Interviewer: The target is a bacterial histidine kinase/HSP90-like ATPase domain-containing protein: MESQDFHKLLEQRRTFFCYSGLLSEDVLSTFSSIVREQVNEMEDDAEITKRVFGIFVEQAQNVIRYSKERIATGGTGTVAISRAEDGFLVEAINPMDEQNVVDLRQNLAELKVMDSKELRRAYKQRLRDGPPEGSKGAGLGFIEMARKADRFEFDFVGSTELLFVFKVWIKEVSS

The starting nanobody is: QVQLVESGGGLVQPGRSLRLSCAASGYSSDLYSAAWYRQAPGKQRELVASINYFGDKNYADSVKGRFTISRDNGKNTVYLQMNSLKPEDTAVYYCNVFQYGYWGQGTQVTVSS

Co-folded model of the target and the binder:
């Protein structure tokens, strides 16, 4: 792909932040202030800004935790933030082990059909239970994203190398 | 790695206050959900208060209006302010960070005359 074609792709998607490579807690910490600043420049509503940034952080954490291509300190994947028609799109893509697909697909499909009351109940139940010692977050992050998203979509794509795709839209409030 | 250290417990008289601290290393408190749990002898561990990344707070009914959870981003610390303490608040208090499933060692709070 030519450099100008890559540039045009990002412009067409209206992507203003994209990271692709090894994600670690240190890398995420370094980018967090930049991402927060960029979103704040684009949006005056503090609640929307908080949702966009929080979703970005949670998606980056999921890459760190669940990528098939991992080392001790992090995982390989892509996180991006783009302007959508009426708000923001936050998305992540990472390699995924086939053995993890069945349970994750089932869990996300369940979240997708929950209304706000059901999501709040699921969130509160997870809080009461608390995560087991040493667990990788016990699924609270996907429940939080579902509660804070206006819409989310997920997919498992590819044939030789399986990729997990997670997309979250956050709408701006008319003001 | 990620470590959690609770502090601030002690022996106090009924009606007094304590502030518990949960200091975290290896991550920012802005990035994670945190909660305080407590366990009295012979009882199951129960949720006391939680704060998530988005700033949403939850409290057990038994502590509403008396306890406040908060976060200091500059110190990477989550606090539990406990006012109007009662003998039934006597327990070991544990901090937990949901993203990593870590439990601290706990800090003893004893409320008695």
């Amino acid at each position: 792909m030519e450099s100008q074609d890559f540039h045009k792709l990002l412009e067409q998607r209206r992507t203003f932040f994209c990271y692709s490579g090894l994600l670690s807690e240190d890398v995420l910490s370094t980018f967090s202030s930049i991402v927060r600043e960029q979103v704040n420049e684009m949006e005056d509503d503090a609640e929307i800004t908080k949702r966009v940034f929080g979703i970005f952080v949670e998606q980056a954490q999921n890459v760190i935790r669940y990528s098939k291509e991992r080392i001790a300190t992090g995982g390989t994947g892509t996180v991006a933030i783009s302007r959508a028609e009426d708000g923001f799109l936050v998305e992540a893509i990472n390699p995924m082990d086939e053995q993890n697909v069945v349970d994750l697909r089932q869990n996300l499909a369940e979240l997708k059909v929950m209304d706000s009351k059901e999501l709040r109940r699921a969130y509160k139940q997870r809080l009461r239970d608390g995560p087991p010692e040493g667990s990788k977050g016990a699924g609270l992050g996907f429940i939080e994203m579902a509660r804070k998203a206006d819409r989310f979509e997920f997919d498992f794509v590819g044939s030789t190398e399986l990729l997990f795709v997670f997309k979250v839209w956050i709408k701006e409030v008319s003001s | 790695q990620v470590q959690l250290v609770e502090s601030g417990g002690g022996l106090v008289q009924p009606g007094r206050s304590l502030r518990l601290s949960c200091a975290a290393s290896g991550y920012s408190s802005d990035l994670y959900s945190a909660a305080w749990y407590r366990q009295a002898p012979g009882k199951q561990r129960e949720l006391v208060a939680s704060i998530n990344y988005f700033g949403d707070k939850n409290y057990a009914d038994s502590v509403k209006g008396r306890f406040t959870i908060s976060r200091d981003n500059g110190k990477n610390t989550v606090y539990l302010q406990m006012n109007s303490l009662k003998p039934e608040d006597t327990a070991v208090y544990y901090c937990n960070v949901f993203q990593y499933g870590y439990w601290g060692q706990g800090t003893q709070v004893t409320v008695s005359s």

Designer: All structures and binding outcomes here are computer predictions, not measurements.

Interviewer: Numbering sequentially along each chain, what comes of changing nanobody Tyr32 to Leu, Asn52 to Trp and Tyr100 to His?

Designer: Tyr32 has no steady contact, while Asn52 hydrogen-bonds to target Tyr123 and Tyr100 to target Glu25. Predicted binding is greatly reduced, and no reliable pose emerges. Trp may be too bulky at 52, but the substitutions cannot be separated.

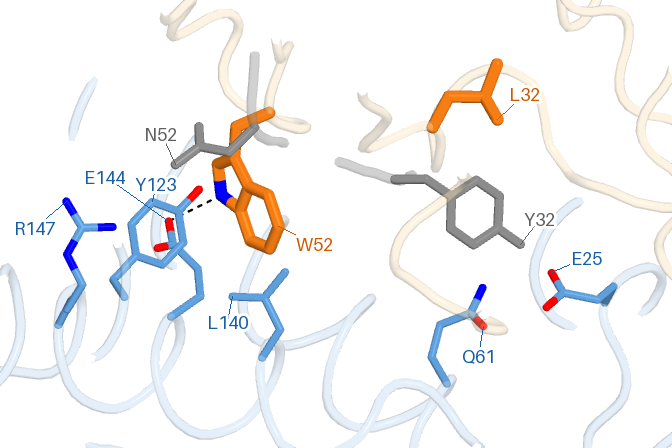
Asn52 to Trp and Tyr32 to Leu, with old side chains gray, new ones orange, and target residues including Tyr123 and Glu144 blue. Only one of the repeated predictions is pictured each time, with dashes for its possible hydrogen bonds; some don't hold up in repeat predictions, and the text doesn't count them.

Interviewer: What about Phe98 to Tyr, in CDR3?

Designer: Phe98 rests against target Leu127, Pro131 and Leu140. The candidate ranks about level, so the parent sequence stays. Tyr keeps those contacts and adds target Gly130, apparently to little effect.

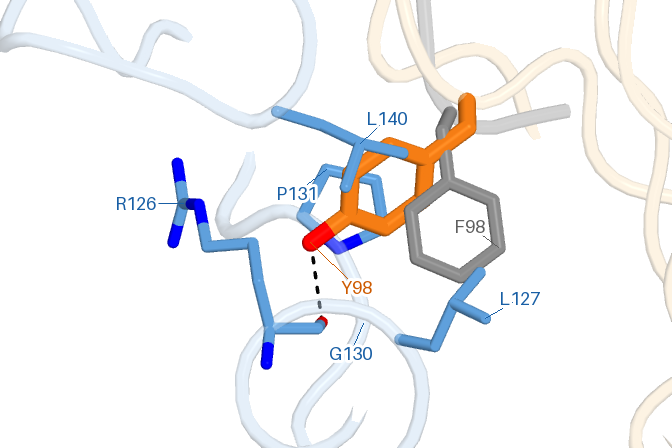
Phe98 to Tyr, with target Leu127, Gly130, Pro131 and Leu140.

Interviewer: And Asn52 to Gln with Gly101 to Asp?

Designer: Asn52 bonds to target Tyr123, and Gly101 skims the target loop from Pro131 to Ser135. This pair scores far below the parent sequence and gives no dependable pose. Either site may lack room for a larger residue.

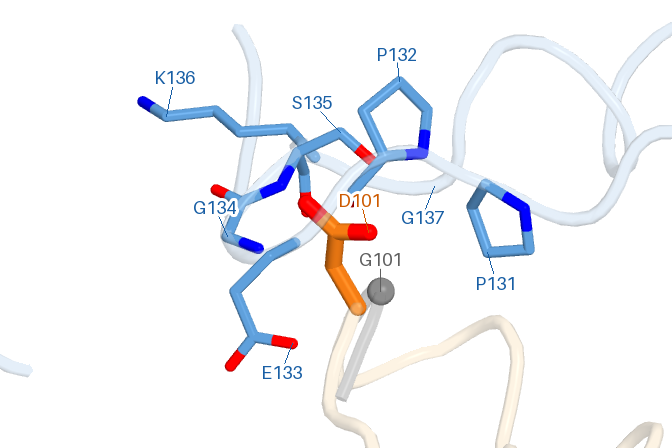
Gly101 to Asp, overlaid on the earlier pose, with target Pro131 through Gly137.

Interviewer: How do Asp56 to Tyr, Gln99 to His and Gly101 to Ser fare?

Designer: Asp56 forms a salt bridge with target Lys148; the other two only graze the target. The candidate ranks lower. Tyr56 meets target Tyr123 and His99 bonds to target Glu58, but losing the bridge or the glycine may outweigh that.

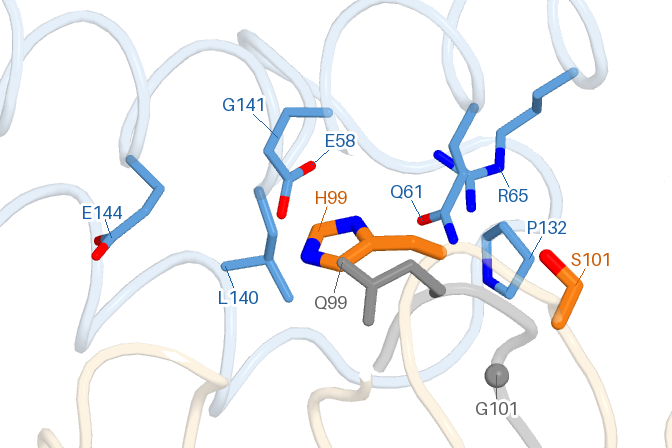
Gln99 to His and Gly101 to Ser, with target Glu58, Gln61 and Arg65.

Interviewer: Take Ser33 to Trp, Tyr100 to Met and Tyr102 to Leu.

Designer: Only Tyr100 has a steady partner, target Glu25. Predicted binding is essentially unchanged, and none is kept. Trp33 lies against target Tyr123, Leu140, Gly141 and Glu144, while Met100 loses contact, so gains and losses may cancel.

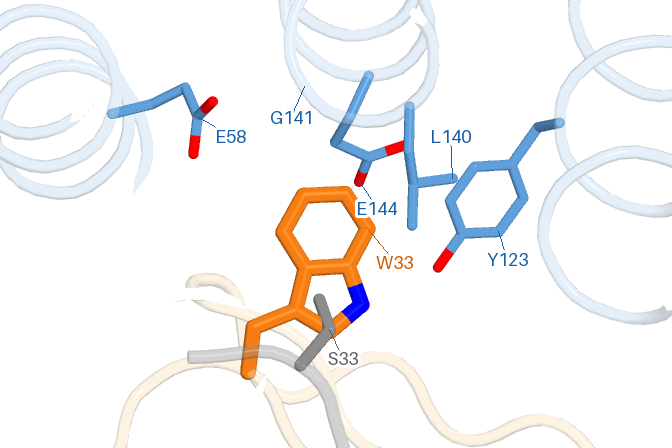
Ser33 to Trp, with target Tyr123, Leu140 and Glu144.

Interviewer: What does Leu31 to Phe do in CDR1?

Designer: Leu31 touches target Val57. The substitution is computed to be neutral and is set aside. Phe also reaches target Ser32, Arg36 and Phe53, so more contact need not mean a higher rank.

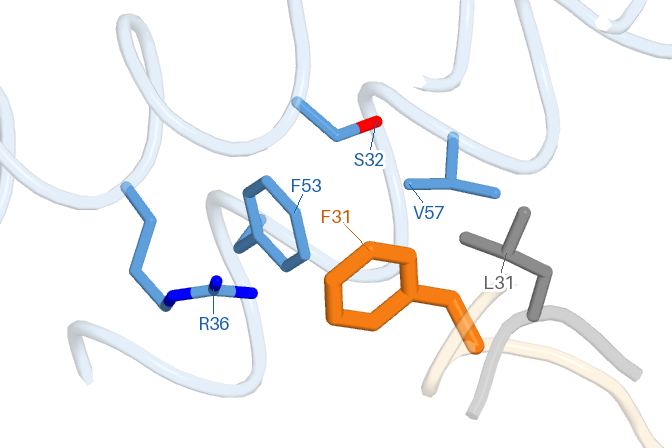
Leu31 to Phe, with target Ser32, Arg36, Phe53 and Val57.

Interviewer: And Phe54 to Tyr, in CDR2?

Designer: Phe54 sits among target Lys50, Arg51, Gly54, Glu144 and Lys148. Predicted binding is improved, and Tyr54 enters the parent sequence. It keeps most of that packing and adds a hydrogen bond to the backbone of target Ile55, probably the hydroxyl's contribution.

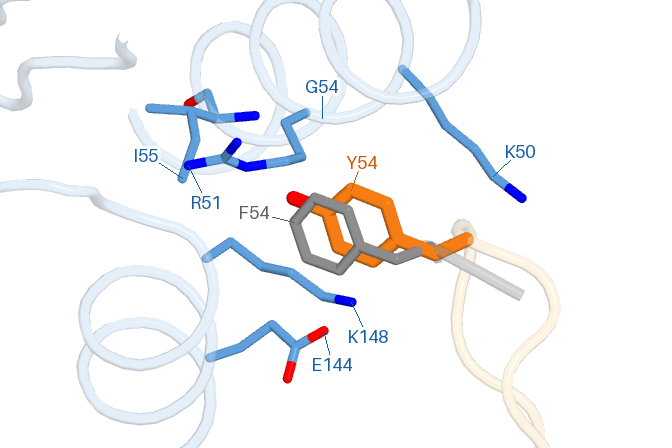
Phe54 to Tyr, with target Lys50, Ile55, Glu144 and Lys148.

Interviewer: What about Phe98 to Gln with Gln99 to His?

Designer: Phe98 contacts target Leu127, Pro131 and Leu140, and Gln99 now contacts target Arg65. The pair is predicted to stabilize the complex, and both carry forward. Gln98 meets target Gln61 and Arg65, while His99 hydrogen-bonds to target Glu58 and Tyr123 and lies against Leu140, Gly141 and Glu144. A polar ring may suit that mixed surface, though neither substitution is isolated.

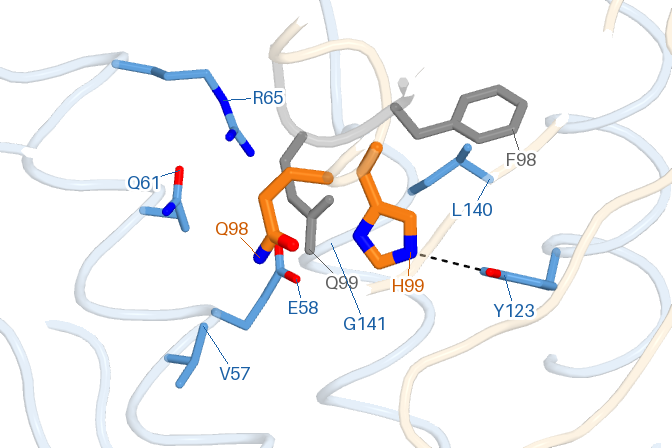
Phe98 to Gln and Gln99 to His, with target Glu58, Gln61, Arg65 and Tyr123.

Interviewer: Does Ser28 to Thr matter?

Designer: Ser28, in CDR1, brushes target Ser29. The ranking hardly moves, so Ser stays. Thr's backbone bonds to target Ser29, perhaps offset by His99 losing its bond to target Glu58.

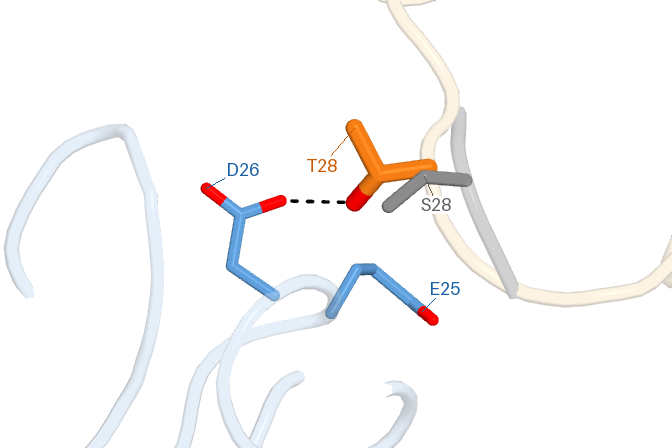
Ser28 to Thr, with the old binder overlaid on the new pose beside target Glu25 and Asp26.

Interviewer: How about Tyr53 to Ala with Tyr100 to Ser?

Designer: Tyr53 grazes target Lys50 and Gly54. Tyr100 now bonds to the target backbone at Arg126 and Gly130 and covers Pro131 and Leu140. The result is computed to be unfavorable. The pose shifts, with Ala53 against target Val57 and Ser100 scarcely reaching target Pro131, plausibly because Ser is too short.

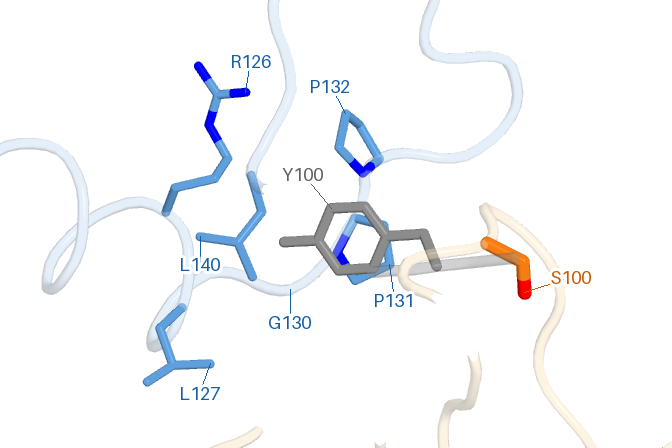
Tyr100 to Ser, with target Arg126, Gly130, Pro131 and Leu140.

Interviewer: And Asp30 to Leu with Asp56 to Leu?

Designer: These form salt bridges with target Arg36 and Lys148, respectively. The candidate ranks far lower. The nanobody shifts, leaving Leu30 without a steady partner and Leu56 just brushing target Arg147. These basic patches likely prefer acidic partners.

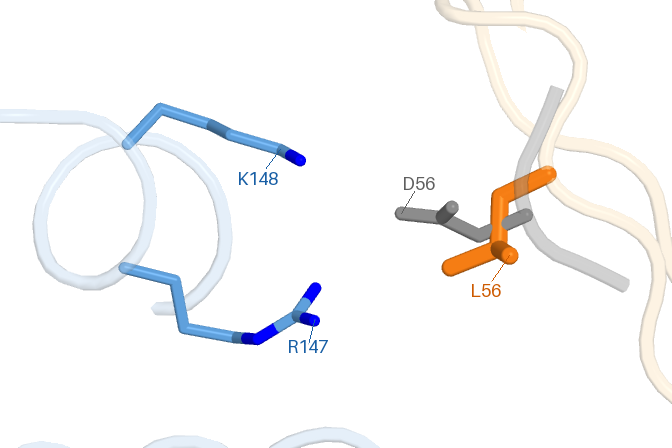
Asp56 to Leu, with target Arg147 and Lys148.

Interviewer: What follows from Leu31 to Gly, Tyr54 to Leu and Tyr100 to Ser?

Designer: Leu31 touches target Phe53, Tyr54 sits by target Lys50, Glu144 and Lys148, and Tyr100 holds the target around Gly130. Together the substitutions are predicted to destabilize the complex greatly. Gly31 and Ser100 make only glancing contact, and Leu54 misses target Glu144. Lost packing at several sites is the likely cost.

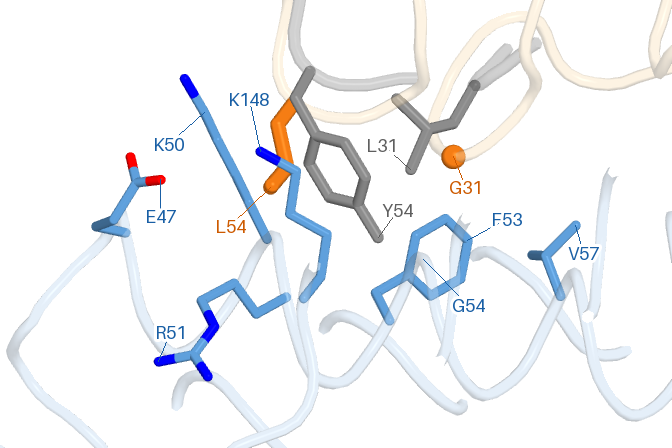
Tyr54 to Leu and Leu31 to Gly, with target Lys50, Phe53, Val57 and Lys148.

Interviewer: Consider Ser28 to Thr, Ser33 to Asn and Gly55 to Asp.

Designer: Ser28 brushes target Ser29, and the others have no steady contact. This candidate scores above the parent sequence and replaces it. Thr28 hydrogen-bonds to target Ser29, Asn33 to target Glu144, and Asp55 forms a salt bridge with target Lys50. The pose shifts, moving His99 to target Arg126 and Gly130. Since Thr28 alone is neutral, the other polar pairings may matter more.

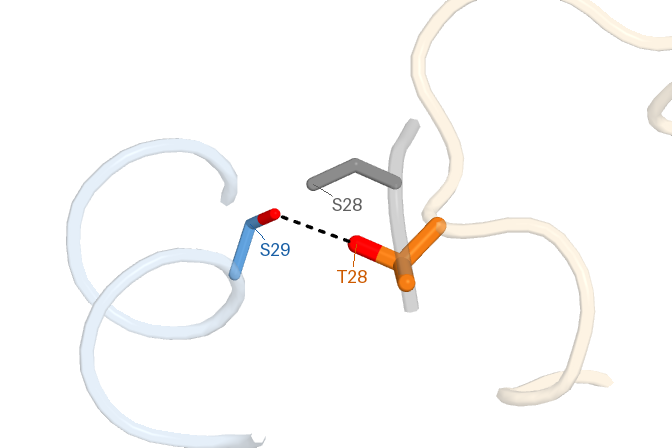
Ser28 to Thr, with target Ser29.

Interviewer: What about Tyr54 to Glu?

Designer: Tyr54 nestles among target Lys50, Arg51, Gly54, Glu144 and Lys148. Predicted binding is sharply reduced. Of these, Glu keeps only Lys50, and the shifted pose breaks Asp30's bridge to target Arg36. Despite the positive charges nearby, the site seems to need a ring.

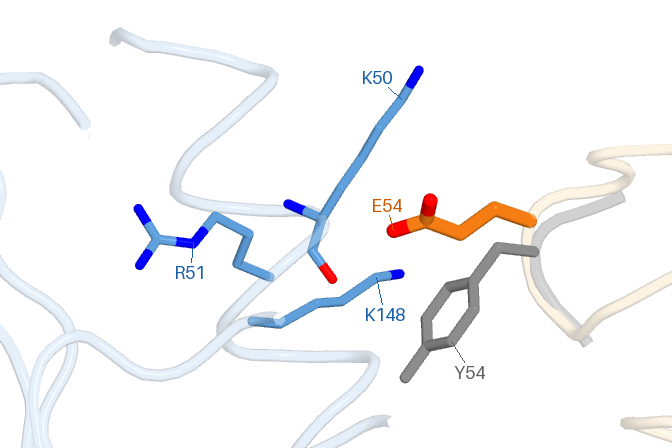
Tyr54 to Glu, with the old binder overlaid on the new pose beside target Lys50, Arg51 and Lys148.

Interviewer: And Gly101 to Ala?

Designer: Gly101 now makes backbone-to-backbone hydrogen bonds with target Gly134 and Ser135. Ala ranks lower. The pose moves, and Ala merely grazes target Arg65. Even a methyl group may hinder the close approach or backbone shape that glycine allows.

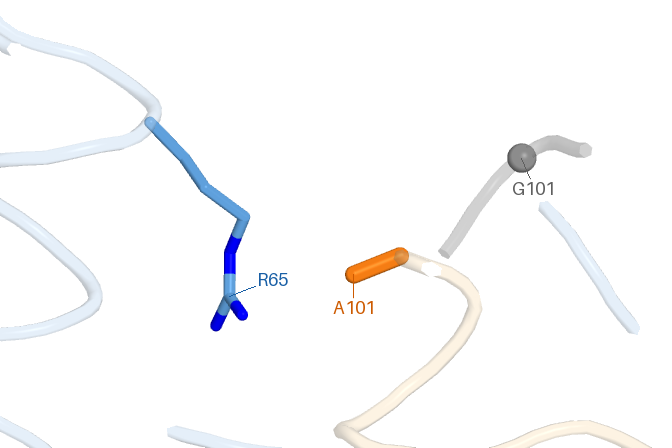
Gly101 to Ala, with the old binder overlaid on the new pose beside target Arg65.

Interviewer: How does Tyr100 to Arg compare?

Designer: In this parent sequence Tyr100 leans on target Arg65 and Lys136. Predicted binding is about the same, so Tyr stays. Arg keeps the Lys136 contact but sits near the like charge of Arg65; the contacts do not explain why that is tolerated.

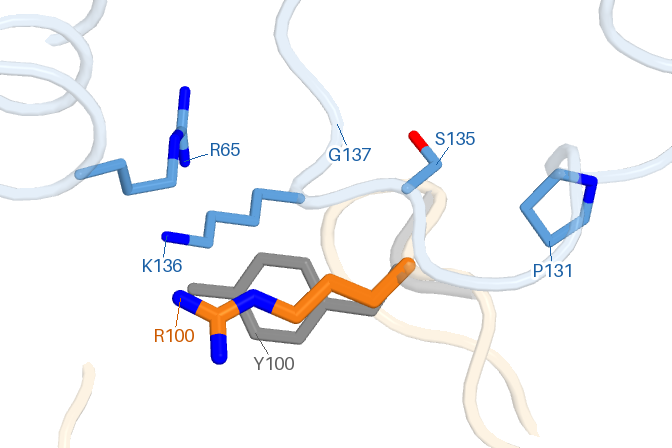
Tyr100 to Arg, with target Arg65 and Lys136.

Interviewer: What of Tyr27 to Asp, in CDR1?

Designer: Tyr27 rests on target Glu25. The candidate scores below the parent sequence. Asp hardly reaches target Glu25 and Asp26, the pose shifts, and Asp30 loses its salt bridge. Lost packing and repulsion between acids are both plausible causes.

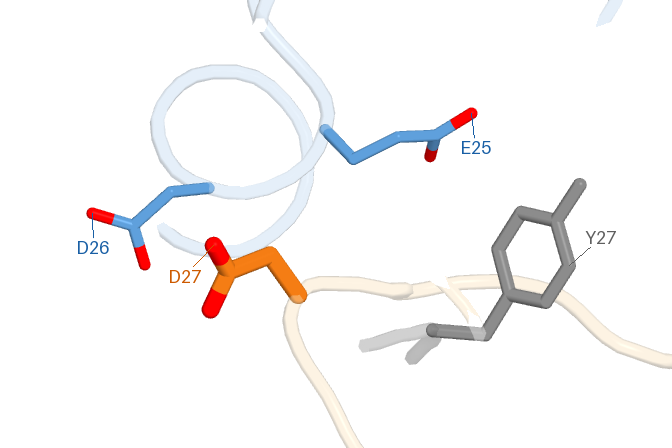
Tyr27 to Asp, with the old binder overlaid on the new pose beside target Glu25 and Asp26.

Interviewer: And Tyr54 to Asp with His99 to Tyr?

Designer: Tyr54 occupies its site by target Lys50 and Glu144, while His99 contacts target Arg126, Gly130, Pro131 and Leu140. The pair is computed to be strongly unfavorable. In a shifted pose, Asp54 bridges to target Lys148 but approaches the acidic Glu144, and Tyr99 meets target Glu58, Leu140 and Gly141. Losing the ring at 54 probably hurts again, though Tyr99 may contribute.

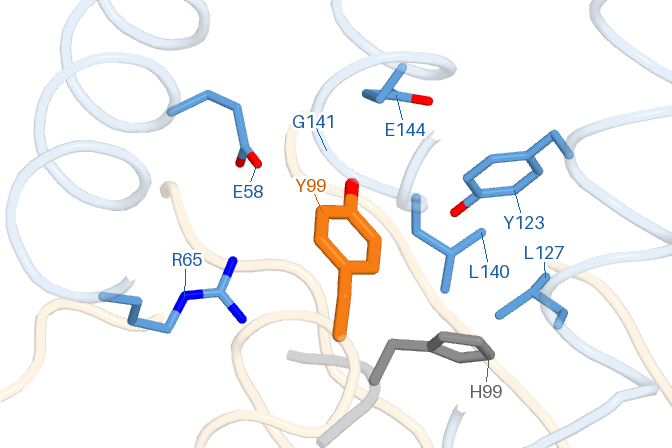
His99 to Tyr, with target Glu58, Leu140 and Gly141.

Interviewer: Which design ranks highest overall?

Designer: The one combining Ser28 to Thr, Ser33 to Asn, Phe54 to Tyr, Gly55 to Asp, Phe98 to Gln and Gln99 to His. It scores far above the start, with a confidently predicted interface: QVQLVESGGGLVQPGRSLRLSCAASGYTSDLYNAAWYRQAPGKQRELVASINYYDDKNYADSVKGRFTISRDNGKNTVYLQMNSLKPEDTAVYYCNVQHYGYWGQGTQVTVSS

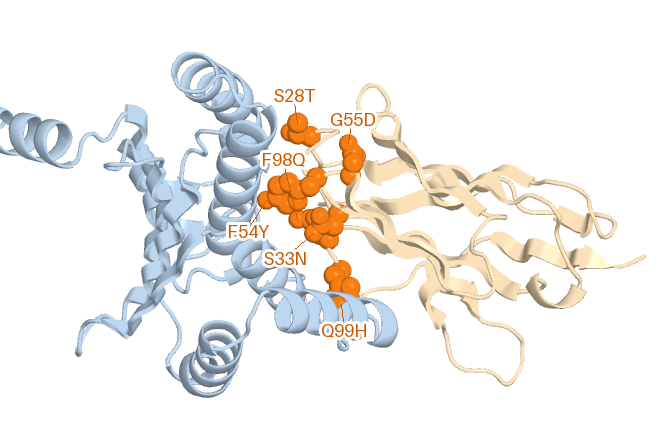
The final complex, with the target pale blue, the nanobody pale orange and the substituted side chains as orange spheres.

Interviewer: What does this target want from a binder?

Designer: The predictions favor an aromatic ring at nanobody position 54, preferably Tyr, and acids facing the target's basic residues: Asp30 with Arg36, Asp55 with Lys50, and Asp56 with Arg147 and Lys148. They also favor compact amides at 33 and 52 for target Glu144, plus Gln98 and His99, although the evidence for these acids and polar residues comes from combined substitutions. Tyr27 against target Glu25, Leu or Phe at 31 against target Val57, and Gly101 against the target loop complete the pattern, with framework Tyr37 and Leu47 contacting target Leu127.

Position 100 accepts Arg as well as Tyr, but both candidates with Ser there rank lower. The predictions argue against enlarging Asn52 or Gly101, putting an acid at 27 or 54, or trading the salt bridges for hydrophobic side chains.